Mutating an antibody Fv against a Lachnospiraceae carrier domain-containing protein

The target was a carrier domain-containing protein from Lachnospiraceae.

Target sequence: MKIYDFLLEKFIEMGFQEQELLGKEEFYELNLSSLEKVDLILAIQEKYGVTLELAELESMNIDTLEKYISRRE

Starting Fv: VH: QVQLVQSGAEVKKPGASVKVSCKASGYTFTRRDMHWVRQAPGQGLEWMGRINPRDGGAKYAPRLQDRVTMTRDTSTSTVYMELSSLRSEDTAVYYCASKYRGRDYWGQGTTVTVSS VL: DVVMTQSPLSLPVTLGQPASISCKSSQSLVNSFGITFLNWFQQRPGQSPRRLIYQASDRSPGVPDRFSGSGSGTDFTLKISRVEAEDVGVYYCLQYFNQQPLFGQGTRLEIK

In silico complex, binder last:
């Protein structure tokens, strides 16, 4: 499974439609809950062994997060 | 379709308060911040603040933070901006705005006139 | 904090000619991930603002390709390759570094 598809699955589990992510909004603009952010960080660490902090996550969008993971796995 | 519909024009005296509403439709209200921007006659745009409708958390422009309050009602998908201690320089058109799927959506604007 | 300076403040242009608008920031608007926090807005007479460019160089949906943005760190430019009558209005840069938006003063584009 590609990293992007894994991330997309996580956002769909949060209740987003794929179309909502095409605008490339930074994650702080999507009003994720604290639990949603932590769950995403933990899922990335479990799947790819990549560690992420909340502040780093908030400034990313789905494309930059995919690149961040791919450069560090 | 995304729409932002604002309350009507207001005429106020100095020292009063004004509360402008902005009703959102066409997207999940809690998933995007709502911004307020004002424009005095013949002047540029001034960002006033934003509210996260999911938790009600707000951030305000430092120049206005002592006088502005933003709230929301999730049951009606409506945000409110209240500006207190009005002065003549607060005469402006007030806009709500949100970004959804890479596009900006602006309310129609609410004219607030402050005169003695 | 951040100071945004637009120039020129008034820009008369002949129809069909190019136009160029500058926006300068007192601080870099690029974060550690390479994201540039600068947008360009257009406000036509009597209308609400419209985002033309986001992240310094990316056109918003529906914006004609005669509009382009460029720049690095602190110096940004909006270009219109051939000005049309519908381009009359005021153009604003907006920085939103650290989630604290600040508009430039605006550049009034007029047909001479």

All structures and changes in binding described here were computed, and none was checked by experiment.

The first mutant was H:G102N + L:Q55M (H: and L: mark the binder's heavy and light chains, each numbered sequentially; unprefixed residues are the target's). H:G102, in CDR-H3, hydrogen-bonded to E25 through its backbone, while L:Q55, in CDR-L2, only grazed E26 and N61. With both mutations in the sequence, predicted affinity was lower. The complex could not be modelled reliably, so the cause was unclear, and the starting Fv remained the template.

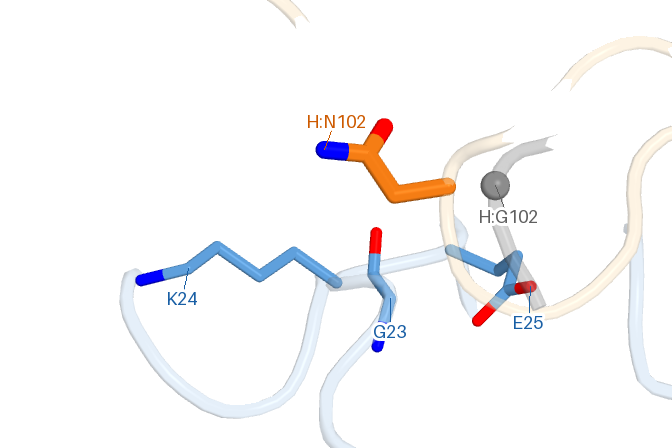
H:G102N beside G23, K24 and E25, with the old side chain in gray, the new one in orange and target residues in blue. Here and below, any dashes link polar atoms that lie close in one sampled model; the text counts only contacts that most of the models share.

Next came H:R54K + L:Y96R. H:R54, in CDR-H2, formed a salt bridge with E36, hydrogen-bonded to the N31 backbone and lay against N31 and S33. L:Y96, in CDR-L3, brushed E26 and Y28. The pair was predicted to be detrimental to binding, and no trustworthy structure emerged. Lysine keeps arginine's charge but lacks its broad hydrogen-bonding head, which may have mattered, though either mutation could have been responsible.

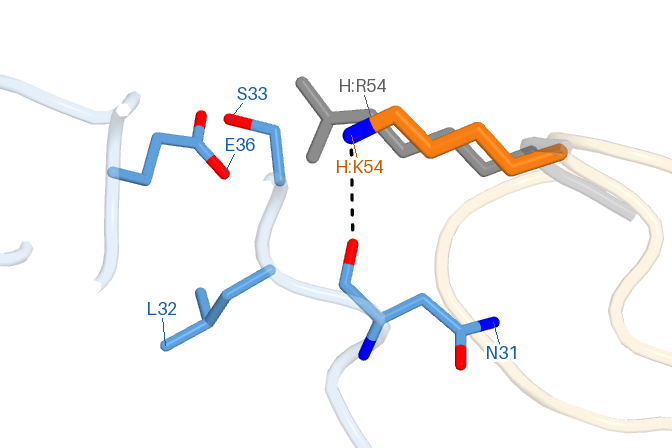
H:R54K near N31, S33 and E36.

H:R31L replaced a CDR-H1 arginine that hydrogen-bonded to the backbones of M14 and N31, rested on F16 and paired with E36. The calculation suggested much poorer binding. The mutant's placement was uncertain, but a leucine side chain offers neither charge nor hydrogen bonds, so the loss of those polar interactions was the likely cause.

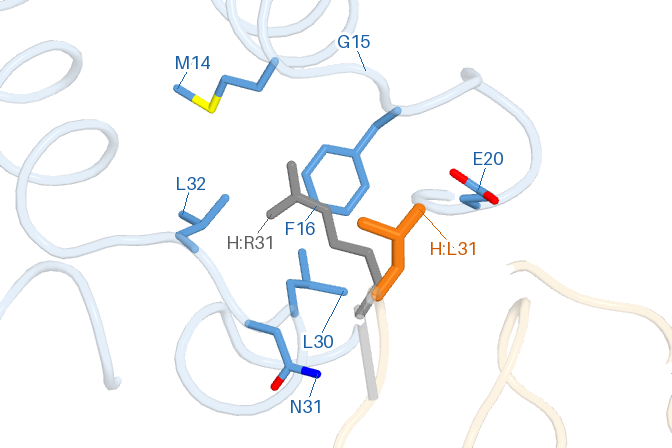
H:R31L among M14, F16 and N31.

H:R32Y + H:N52H changed a CDR-H1 arginine salt-bridged to E25 and a CDR-H2 asparagine that nestled against N31 and hydrogen-bonded to it. Affinity was expected to be far lower, and again the binding geometry was unresolved. Lost charge pairing or a ring crowding N31 could each have explained it.

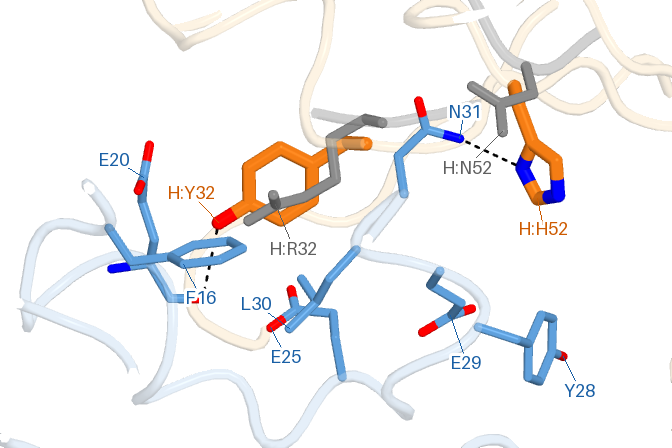
H:R32Y + H:N52H with E20, E25 and N31.

H:D33A removed a CDR-H1 aspartate that hydrogen-bonded to N31. It was predicted to be strongly beneficial and became the template. The backbone of H:A33 bonded to that of E29, H:H35 also bonded to E29, and H:R32 reached L30 and the E20 backbone, although H:R31 lost its bond to N31. The aspartate had probably been repelled by E29, at a cost greater than its hydrogen bond was worth.

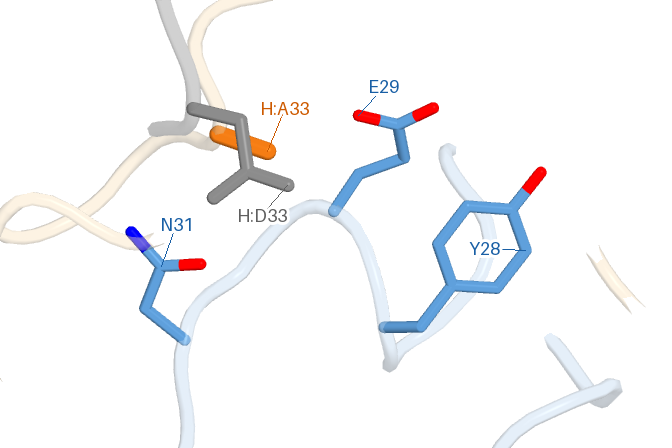
H:D33A beside Y28, E29 and N31.

H:R54Y + L:Y96K replaced the arginine spanning N31, S33 and E36, and a tyrosine that now lay against E26 and hydrogen-bonded to it. The modelling pointed to poorer binding. L:K96 formed salt bridges with E26 and E29, but H:Y54 kept only the S33 contact. The H:R32 bridge to E25, the H:N52 bond to N31 and the L:F37 contact with S59 also disappeared. The new ion pairs apparently did not cover these losses.

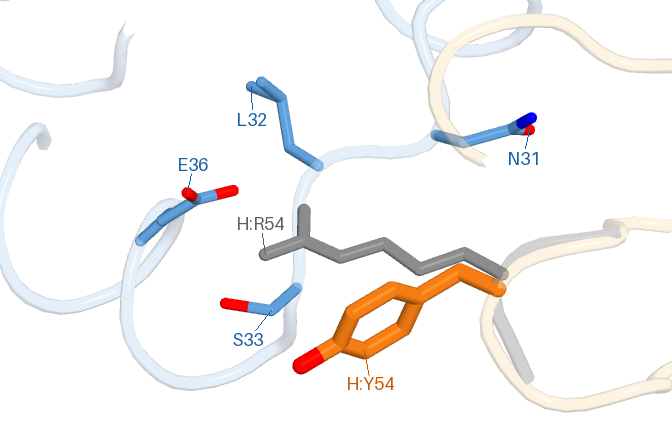
H:R54Y near N31, S33 and E36.

In H:A33N + L:Y54F, the alanine had bonded to E29 through its backbone, and the framework tyrosine had made only glancing contact with K24. Predicted affinity was higher, and both mutations were carried forward. H:N33 hydrogen-bonded to E29, N31 and the Y28 backbone, while L:F54 settled against K24. H:R31 regained N31 and L:I35 met M60, though H:R32 lost its bond to the E20 backbone. Asparagine is about the size of aspartate but is neutral and can donate hydrogen bonds, which plausibly suited a site beside E29. Its share of the gain was not isolated.

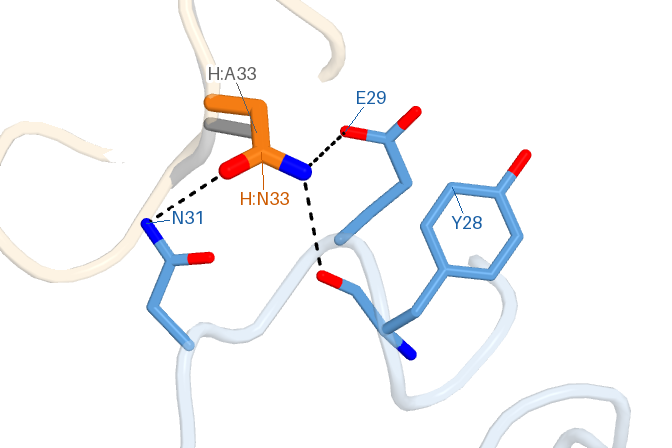
H:A33N beside Y28, E29 and N31.

H:D55N + L:Y96H altered a CDR-H2 aspartate with no lasting target contact and the tyrosine bonded to E26. The pair was computed to be beneficial and joined the template. H:N55 likewise stayed clear of the target, whereas L:H96 hydrogen-bonded to Y28. L:Q99 gained a bond to E58, and L:F33 and H:R54 pressed against M60 and N31, respectively. The smaller ring may have fitted better, or shedding a negative charge may have helped against this acidic surface.

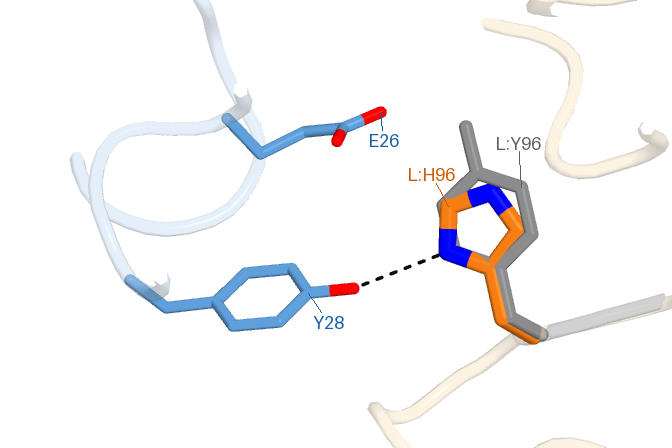
L:Y96H with E26 and Y28.

H:R54N + H:Y100H exchanged the arginine that gripped N31 and E36, together with a CDR-H3 tyrosine resting on E20. The prediction was for much poorer binding. H:N54 only skimmed N31 and S33, H:H100 only skimmed E25, and H:R32 lost its bridge to E25. Both replacements were shorter and probably failed to reach the old partners.

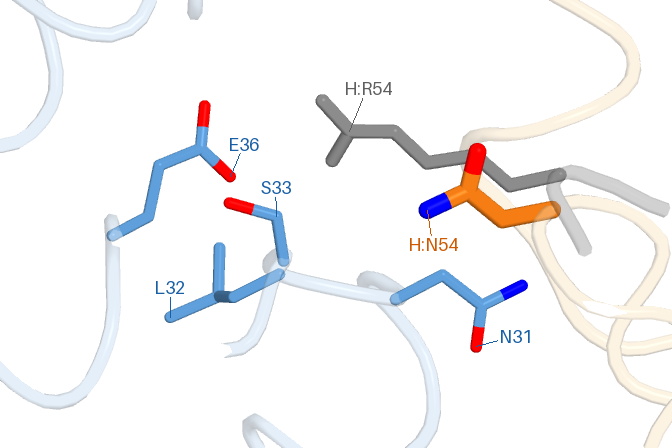
H:R54N near N31, S33 and E36.

H:R31F + H:Y100N replaced the arginine linking M14, F16, N31 and E36, along with the tyrosine on E20. With these in place, modelled affinity was far lower. H:F31 lay against G15 and F16 but made none of arginine's polar contacts, and H:N100 scarcely reached E20 and E25. The H:R32 bridge to E20, the L:I35 contact with M60 and the L:H96 bond to Y28 also went. As with leucine, a nonpolar side chain seemed a poor substitute for H:R31, although the second mutation may have contributed.

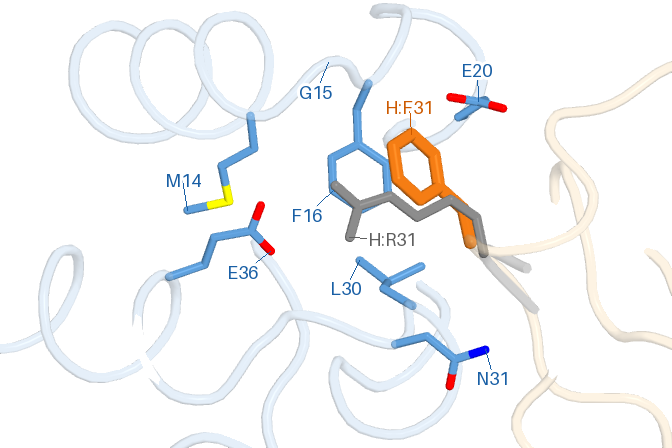
H:R31F among G15, F16, N31 and E36.

H:R31Y changed the same arginine on its own. It was predicted to be strongly detrimental. The tyrosine made only faint contact with E20, E29, L30 and N31, while H:R32 and H:Y100 both lost their hold on E20. Taken with the leucine and phenylalanine mutants, this suggested that the site needed a long, positively charged hydrogen-bond donor, and that a hydroxyl on a ring was not enough.

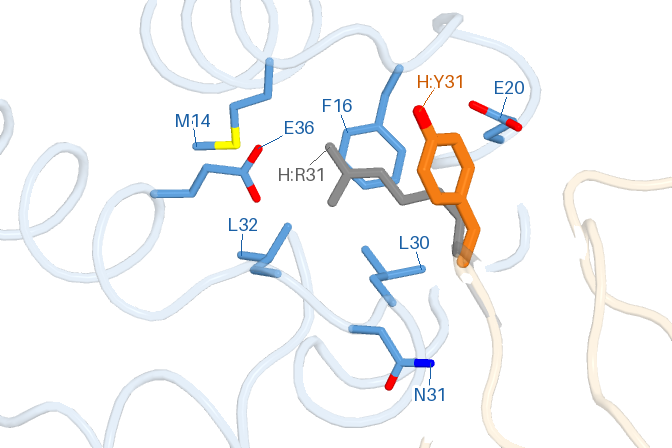
H:R31Y among M14, F16, E20, N31 and E36.

H:N52D + H:K99R changed the asparagine bonded to N31 and a CDR-H3 lysine that lay along E29 and paired with its charge. The computed result was poorer binding. H:D52 kept the N31 contacts, H:R99 shifted to rest on E25 and bridge to E26, and H:R54 no longer leaned on N31. Added negative charge or the move away from E29 might have been the cost, but the contacts did not settle which.

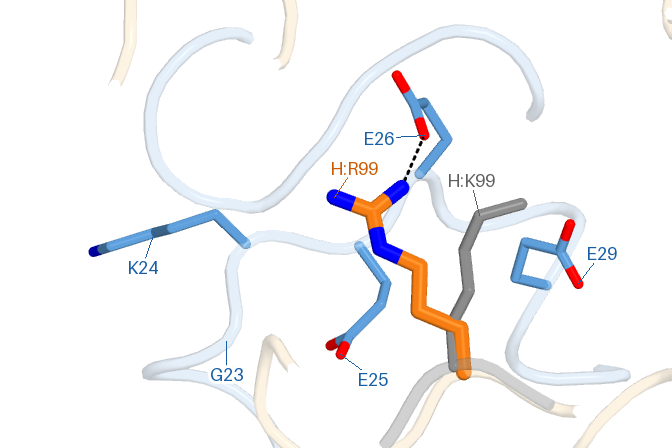
H:K99R with E25, E26 and E29.

L:F37V + L:F54L replaced the phenylalanines lying against S59 (from CDR-L1) and K24 (from the framework). Predicted affinity was far lower. L:V37 merely brushed E26, and L:L54 had no persistent contact. L:F33 picked up S59, but L:I35, L:H96 and L:Q99 lost their contacts with M60, Y28 and E58, respectively. The smaller side chains probably left gaps that loosened the light chain's fit.

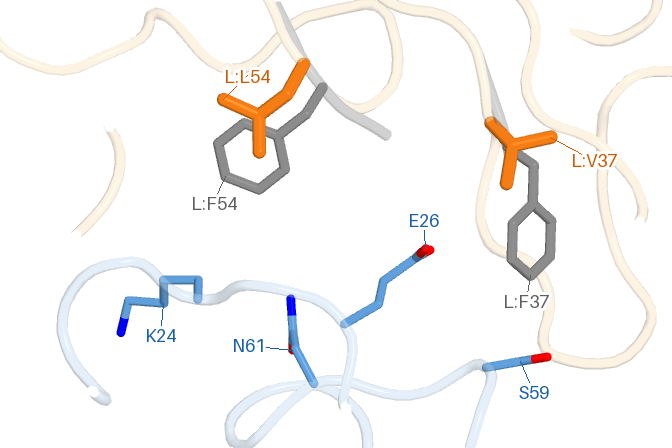
L:F37V + L:F54L with K24, E26, S59 and N61.

L:H96R replaced the histidine hydrogen-bonded to Y28. It was expected to be strongly detrimental to binding. The arginine formed salt bridges with E26 and E29, yet H:N33 and H:K99 no longer sat against E29, and L:F37 moved from S59 to E26. Like the earlier lysine here, it may have competed for a glutamate already engaged by the heavy chain. A new salt bridge can displace more than it adds.

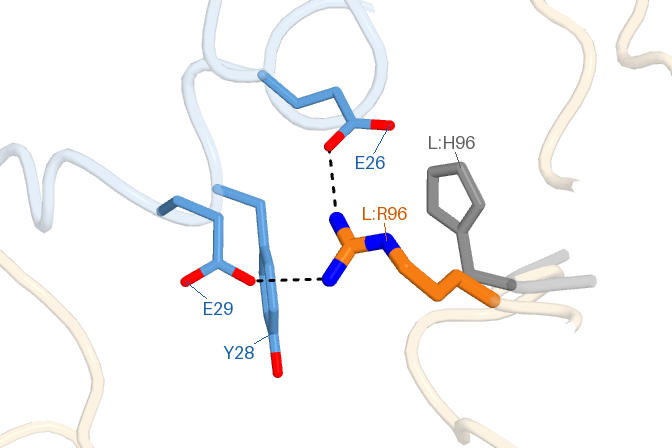
L:H96R with E26, Y28 and E29.

H:G102T + L:Q99H changed the glycine whose backbone bonded to E25 and a CDR-L3 glutamine that lay on Y28 and bonded to E58. The calculation indicated much poorer binding. H:T102 hardly touched E25, while L:H99 stayed on Y28 but traded E58 for E26. New contacts from H:R50, H:K99 and L:N31 came with H:R32 losing E25 and L30, and H:N33 losing the Y28 backbone. The loop may have needed glycine's small size or flexibility, consistent with the earlier H:G102N mutant, though neither mutation was tested alone.

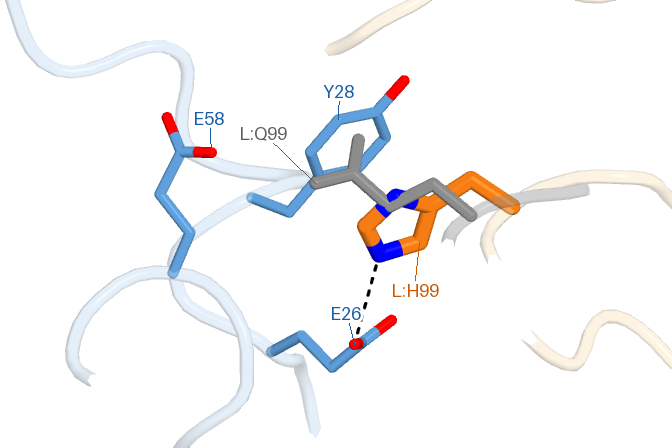
L:Q99H with E26, Y28 and E58.

L:I35H replaced a CDR-L1 isoleucine resting against M60 and T64. Predicted affinity was higher, and the mutation was kept. The histidine hydrogen-bonded to E26 and T64 and fitted against both, as well as N61. L:F33 also gained contact with T64, and L:H96 with E26. This patch was largely polar, so a ring able to both fill space and hydrogen-bond probably suited it better than a hydrocarbon.

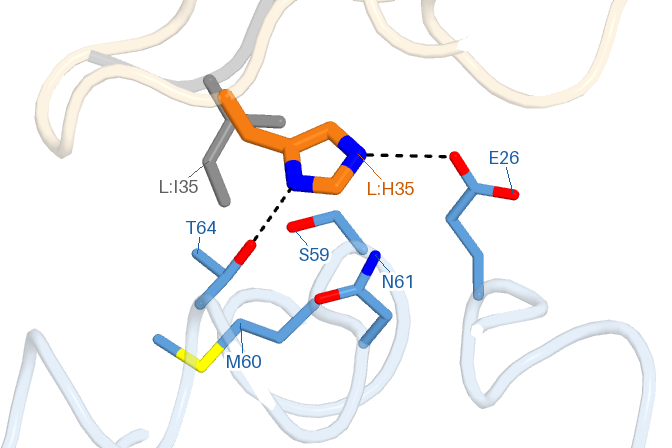
L:I35H among E26, M60, N61 and T64.

That mutant was the best design overall, carrying H:D33N + H:D55N + L:I35H + L:Y54F + L:Y96H. It had a confidently modelled interface and was predicted to bind far better than the starting Fv.

Final Fv: VH: QVQLVQSGAEVKKPGASVKVSCKASGYTFTRRNMHWVRQAPGQGLEWMGRINPRNGGAKYAPRLQDRVTMTRDTSTSTVYMELSSLRSEDTAVYYCASKYRGRDYWGQGTTVTVSS VL: DVVMTQSPLSLPVTLGQPASISCKSSQSLVNSFGHTFLNWFQQRPGQSPRRLIFQASDRSPGVPDRFSGSGSGTDFTLKISRVEAEDVGVYYCLQHFNQQPLFGQGTRLEIK

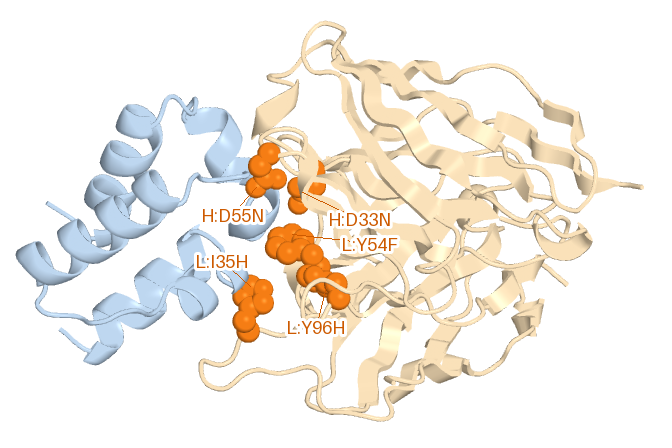
The final complex, with the target in pale blue, the binder in pale orange and side chains that differ from the start as orange spheres.

On the heavy chain, the predictions favored arginines facing the target's glutamates: H:R31 and H:R54 at E36, and H:R32 at E20 and E25. H:R31 had the clearest support, having been replaced alone. Around E29 and N31 they favored neutral hydrogen-bonding side chains, namely H:N33, H:H35 and H:N52. The favored CDR-H3 kept H:K99 against E29, H:Y100 against E20 and H:G102 at E25, though these were changed only in pairs.

On the light chain, the predictions favored rings. L:F33, L:F37 and L:F54 covered M60, S59 and K24, respectively, while L:H35 and L:H96 added hydrogen bonds around E26, T64 and Y28, supported by L:Q99 at E58. The changes they disfavored were an acidic residue beside E29, replacement of the interface arginines, smaller side chains in place of the contacting aromatics at H:100, L:37 and L:54, and lysine or arginine at L:96. Even on this acidic target, added positive charge was not enough when it disturbed the contacts around it.